Q: The target is a bacterial hemerythrin-like domain-containing protein.

Target sequence: MVQQRHEIYRPTHKALRHLMYSTAHELGIANFRDDVEARDVITSLERTINRLVIHAEHENNYIHPDLEKRAPGLIAPYETDHQNDEKVYAELKRLAQEADRASGDQKVALGIELYGRFNSFVGDYLGHLVREETELQGALWDNFTDEELGAMGRRLIANIPPDQMPEFLTGVCAALNADELTGMLGRMKAMAPPETFEGVMKMAEQACTPSNFEKVRARLA

Starting minibinder sequence: MKYTVQSLIDEAHEVVDSSGSLDDMAEIMERYLTHDDFKDKPFDPESLLFLIAFVVYQYEEKNR

The predicted pose of the binder on its target:
Amino acid sequence: MVQQRHEIYRPTHKALRHLMYSTAHELGIANFRDDVEARDVITSLERTINRLVIHAEHENNYIHPDLEKRAPGLIAPYETDHQNDEKVYAELKRLAQEADRASGDQKVALGIELYGRFNSFVGDYLGHLVREETELQGALWDNFTDEELGAMGRRLIANIPPDQMPEFLTGVCAALNADELTGMLGRMKAMAPPETFEGVMKMAEQACTPSNFEKVRARLA
Amino acid sequence: MKYTVQSLIDEAHEVVDSSGSLDDMAEIMERYLTHDDFKDKPFDPESLLFLIAFVVYQYEEKNR
Repeated sequence: MVQQRHEIYRPTHKALRHLMYSTAHELGIANFRDDVEARDVITSLERTINRLVIHAEHENNYIHPDLEKRAPGLIAPYETDHQNDEKVYAELKRLAQEADRASGDQKVALGIELYGRFNSFVGDYLGHLVREETELQGALWDNFTDEELGAMGRRLIANIPPDQMPEFLTGVCAALNADELTGMLGRMKAMAPPETFEGVMKMAEQACTPSNFEKVRARLA
Repeated sequence: MKYTVQSLIDEAHEVVDSSGSLDDMAEIMERYLTHDDFKDKPFDPESLLFLIAFVVYQYEEKNR
């Protein structure tokens, strides 16, 4: 039986995928002729870009240096991907600013262009995420002990900006399946004070799909 | 000094009760998460992150 080992990428990436899919959907349904709808979705897009930037910086700062020591050269293509993504973020921000300033038919045309460009980025980025989840996750398992991976994970957590944590929490609840949530929340139940865990479950009820929450509550009862 | 999940929660609630800042919360979380006496708990970064995010969530709810 293969021993289950810690996955540093997949749960966070499911939340990030959920955020990107939601942003792409919002861009598609927003009527850019309506200035309020356009501004609202542009604000959402800028927040999503900020999350993507921080996520990439987090990986570059708190995972890649350790991998570079044990597997030199492995992380270089991934950091190149992150640098190329910065160029796409600048282009997206530029299109968003132009759309925000425009009116009428021009604003609508820029909204269509923004939607298309963001979708193109998501397509490329999804491939990048899968490579991290397979090649880099595999290298972490091959090159580090479980204790070393634990220390790496704790350092990652310690450097998450606090203002990103509530969105991460609700995003994880929305993006993980019932088995994953049961495992995570069950481990929290085992270590958290009862009153704190009850509060966690109240928040989870609001953030999870009703179907997933009912399964999780029943399994943790 | 004990570094337990309960003492982490207690310190976080003190920040909330004293109207402290998110920087105060980040400092508490970093001190606990890197401390040798705390690192020997069940390792699961998702579960630990979830707990810390909930403490920050409580902070945000109070200061809404």

All structures and binding outcomes here are computed predictions, not measurements.

With the starting design as the template, what do the binder edits I9M and E46K do?

A: Together they are expected to hurt. In the template, I9 in the binder's first helix touches target P193, and E46 in its fourth helix lies against target P11 and M184. The variant has no reliable placement on the target, so neither the longer side chain nor the charge reversal can be singled out.

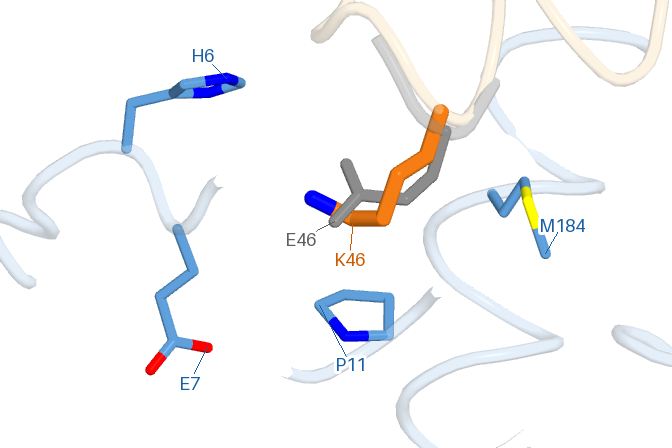
E46K near target H6, E7, P11 and M184, with the old side chain gray, the new one orange and target residues blue. Each close-up shows one of several predicted models, with close polar atoms joined by dashes; the text counts only contacts that most of the models share.

Q: What about F43Y with F50D?

A: This variant is far less likely to bind, by the model. Binder F43, in a loop, rests on target G150 and G153, while F50 in helix 4 sits among hydrophobic target residues including L169, M184, L185, M188 and V200. No convincing complex emerges. Burying a charged aspartate there is the likely cost, though the edits are not separated.

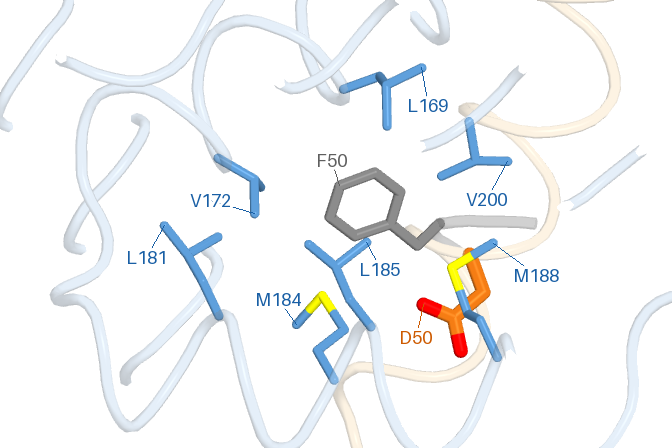
F50D, overlaid on the template's pose, among target L169, M184, L185, M188 and V200.

Q: And A53N alone?

A: It is expected to hurt. Binder A53, in helix 4, fits against target M165 and L169, and with asparagine the binder's placement becomes uncertain. A larger, polar amide probably suits this close, nonpolar contact poorly.

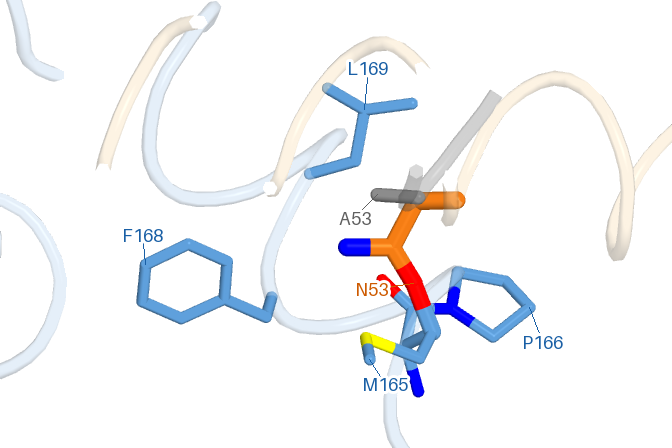
A53N beside target M165, P166, F168 and L169.

Q: How do V5M and F43L fare?

A: By the model, they make binding less likely. Binder V5 in helix 1 originally meets target M191, and F43 lies over the target's glycines. Both replacements stay hydrophobic, and without a dependable structure, the contacts do not explain the decline.

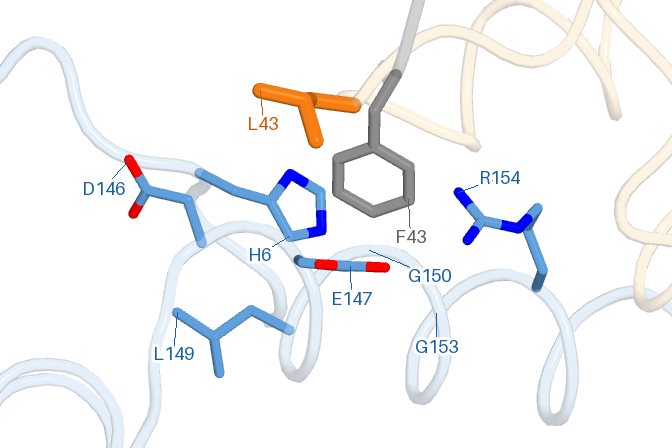
F43L near target L149, G150, G153 and R154.

Q: What if F43L comes with A53W?

A: That pair is also expected to hurt, and its position on the target is unresolved. Tryptophan may be too bulky for the space alanine occupies against target M165 and L169, but F43L could share the blame.

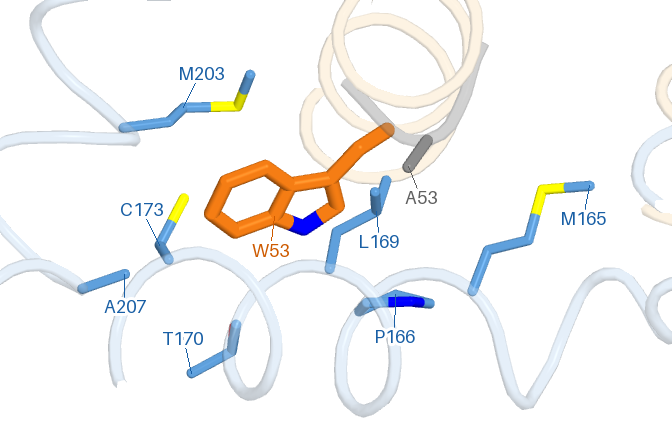
A53W with target M165, L169, T170 and M203.

Q: What does S47D do?

A: It is expected to help greatly. Binder S47, early in helix 4, hydrogen-bonds to target R187 and the backbone of M184. Aspartate instead forms a salt bridge with R187 and also touches target M191. Pairing a negative side chain with that arginine plausibly drives the gain. Nearby, binder D44 stops resting against R187, while further along, binder Y57 gains contact with target T170. This variant becomes the template.

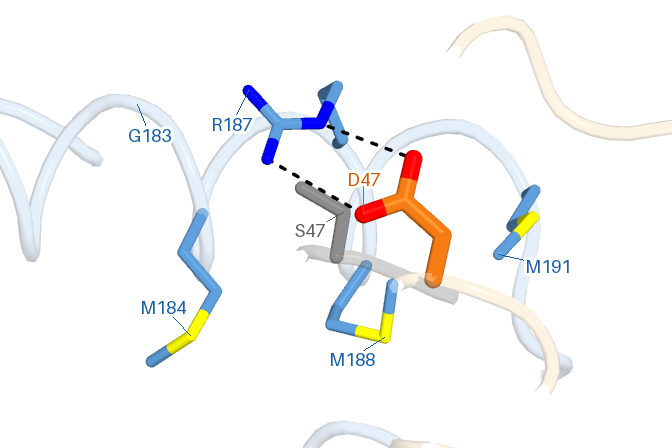
S47D beside target M184, R187, M188 and M191.

Q: On that template, what comes of A26D and P45I?

A: Binding becomes much less likely, by the model. Binder A26 in helix 2 has no consistent target contact here, and P45, at the start of helix 4, touches target R154. The variant finds no settled arrangement, leaving it unclear whether the added charge or the branched side chain is responsible.

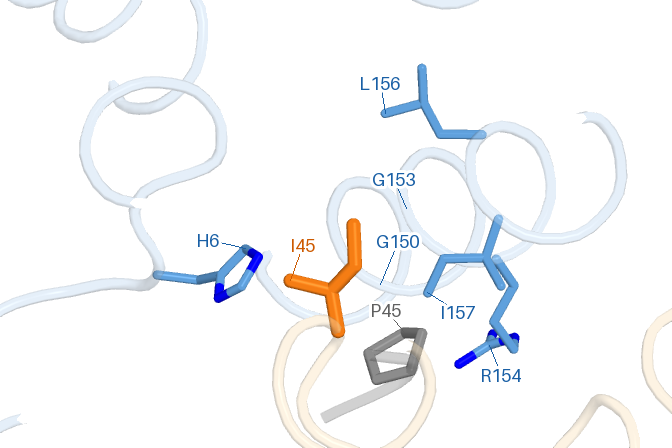
P45I near target G150, G153, R154 and I157.

Q: And L51K with A53G?

A: These edits are expected to hurt badly. In the template, binder L51 lies against target M188 and M191, and A53 against M165 and L169. The variant cannot be placed reliably. Lysine probably brings charge into a greasy patch, while glycine removes a contacting methyl group and may loosen the helix.

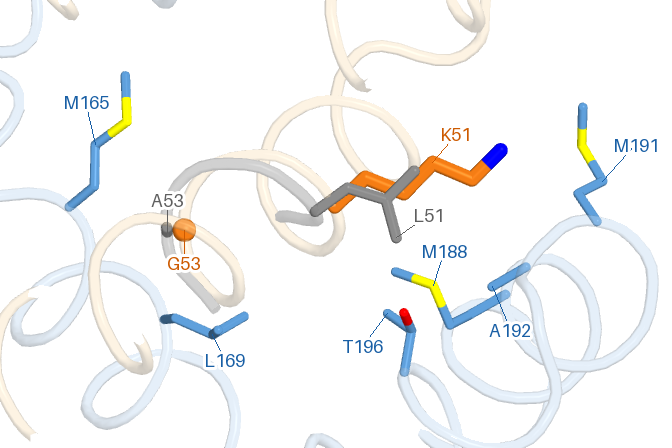
L51K and A53G with target M165, L169, M188 and M191.

Q: What happens with F54Y and Y57V?

A: The model makes this variant far less likely to bind. Both sites are in helix 4: F54 covers target T196, G199 and V200, while Y57 touches target P166, T170 and M203 and hydrogen-bonds to Q206. The new contacts are uncertain, but valine lacks tyrosine's reach and hydroxyl, and a hydroxyl added at binder position 54 may fit poorly.

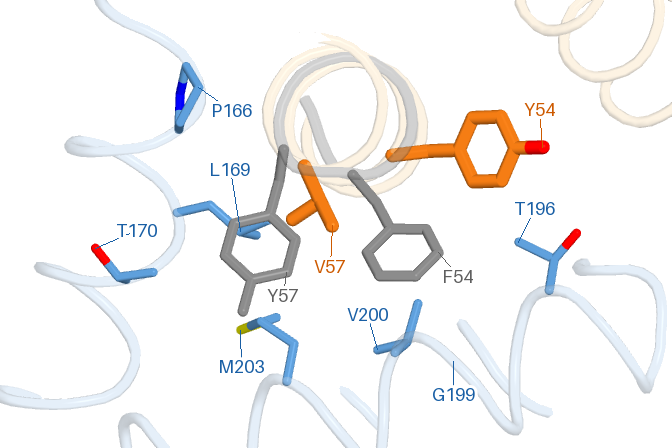
F54Y and Y57V, overlaid on the template's pose, with target P166, T170, T196, G199, V200 and M203.

Q: How about M29Y with F43Y?

A: This pair is expected to help. Binder M29 in helix 2 only grazes target I157, A158 and M165, whereas tyrosine settles against I157 and A158. Binder position 43 has no lasting contact before or after, and binder L49 loses touch with target I160. Fuller packing by Y29 is a plausible explanation, though neither edit is isolated. Both join S47D in the template.

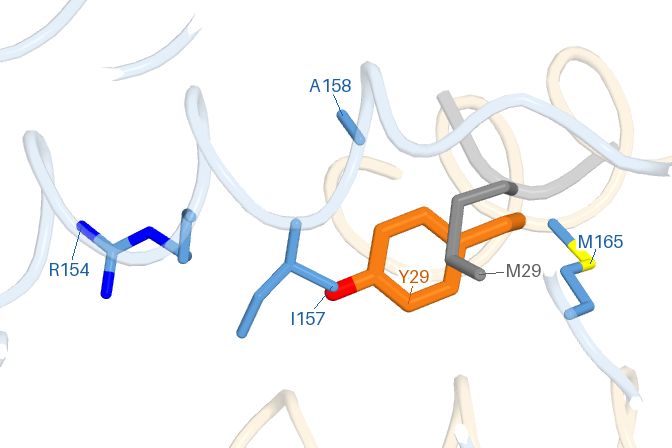
M29Y beside target R154, I157, A158 and M165.

Q: What does Q6K change?

A: The predicted chance of binding stays about the same. Glutamine and lysine both reach from helix 1 to target P193, suggesting that this contact tolerates either long, polar side chain. The template keeps Q6.

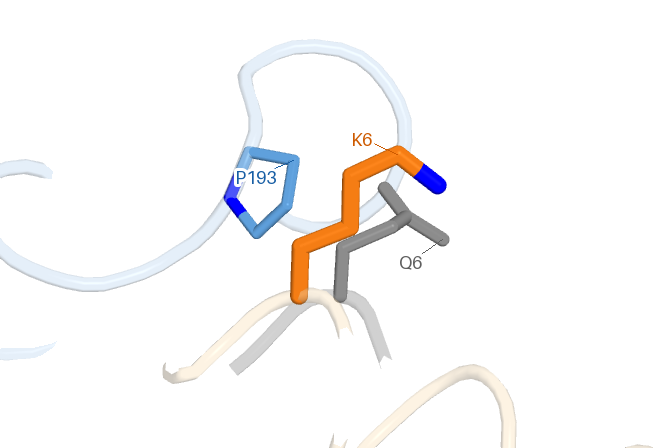
Q6K next to target P193.

Q: And P42G with P45N?

A: The variant is more likely to bind, by the model. Binder P42, in the loop, touches target M191, a contact glycine gives up. N45 trades proline's contact with target R154 for a hydrogen bond to the backbone of G150 and packing against G153 and I157. Binder Y29 also shifts, leaving target I157 and A158 to hydrogen-bond with the backbone of I160. The new bonds, or a loop freed by removing prolines, may account for the gain. Both edits enter the template.

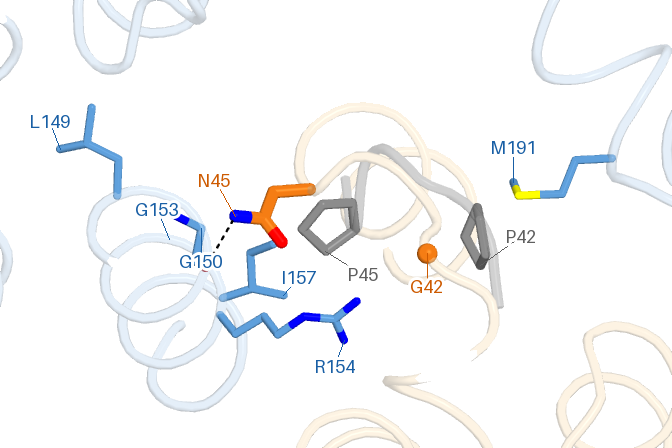
P45N and P42G with target G150, G153, R154, I157 and M191.

Q: What do Y29K and F54Y do?

A: They are expected to hurt considerably. Binder K29 keeps the hydrogen bond to target I160 and adds others to the backbone of I157 and A158. Binder Y54 retains phenylalanine's contacts with target L169, T196, G199, V200 and M203, and bonds to the backbone of G199. However, binder A26, E30 and K39 lose their respective contacts with target P162, A158 and R154. The extra bonds may not repay the cost of taking polar groups out of water.

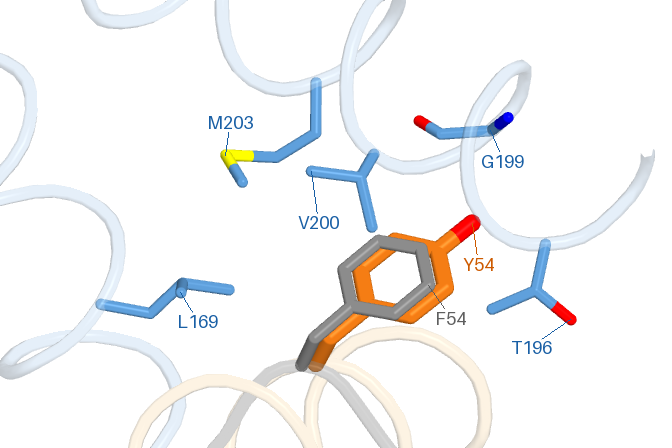
F54Y among target L169, T196, G199, V200 and M203.

Q: What if F54Y is paired with Y32F?

A: Binding is less likely, by the model. Binder position 32, in helix 2, makes no consistent target contact with either ring. Y54 again bonds to the backbone of target G199, while binder Y29 loses its bond to target I160 and A26 leaves target P162. The added hydroxyl may nudge the binder out of its fit.

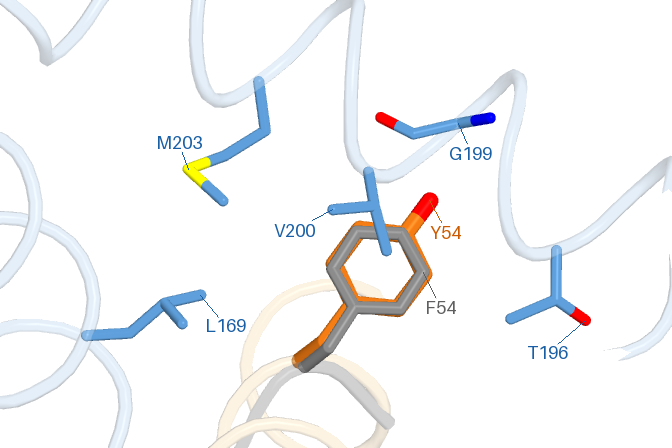
F54Y with target L169, G199, V200 and M203.

Q: And F54Y with S7E?

A: That combination is expected to hurt a great deal. Neither serine nor glutamate at binder position 7, in helix 1, steadily engages the target. Y54 still bonds to target G199 but loses L169, and binder L22, E30 and L49 lose their respective contacts with target D163, A158 and M165. Every variant containing F54Y declines, which suggests this patch prefers phenylalanine, although the edit never appears alone.

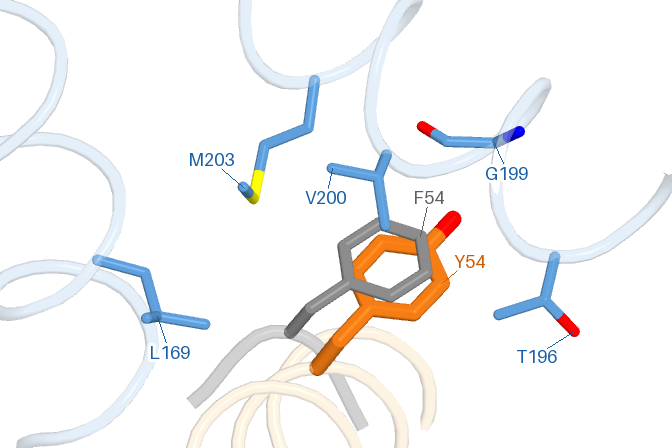
F54Y near target L169, T196, G199 and V200.

Q: Which design comes out best overall?

A: The template carrying M29Y, P42G, F43Y, P45N and S47D. By the model, it is far more likely to bind than the starting design, and its interface is predicted with confidence.

Final sequence: MKYTVQSLIDEAHEVVDSSGSLDDMAEIYERYLTHDDFKDKGYDNEDLLFLIAFVVYQYEEKNR

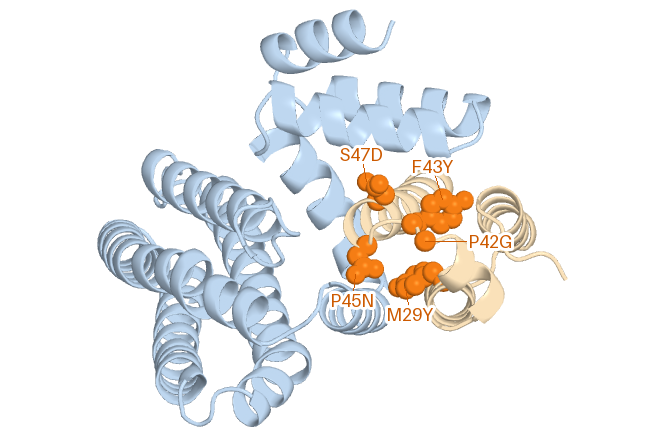
The final complex, with the target pale blue, the binder pale orange and side chains that differ from the start as orange spheres.

Q: What does this target want from a binder?

A: The predictions favor a hydrophobic face on binder helix 4. L49, F50, L51, F54 and Y57 cover a target surface that includes M165, L169, M184, M188 and M203, with small, nonpolar A53 between them. At its edge, they favor aspartate at binder position 47 to pair with target R187, the only gain traced to a single edit. Paired edits also support binder Y29 and N45, whose polar groups can reach the target's backbone, alongside G42 and Y43 in the loop.

The predictions argue against asparagine at binder position 53 and, less certainly because the edits come in pairs, against tryptophan or glycine there, charge at 50 or 51, and tyrosine at 54. An added hydrogen bond does not by itself signal better predicted binding, especially when packing is lost elsewhere.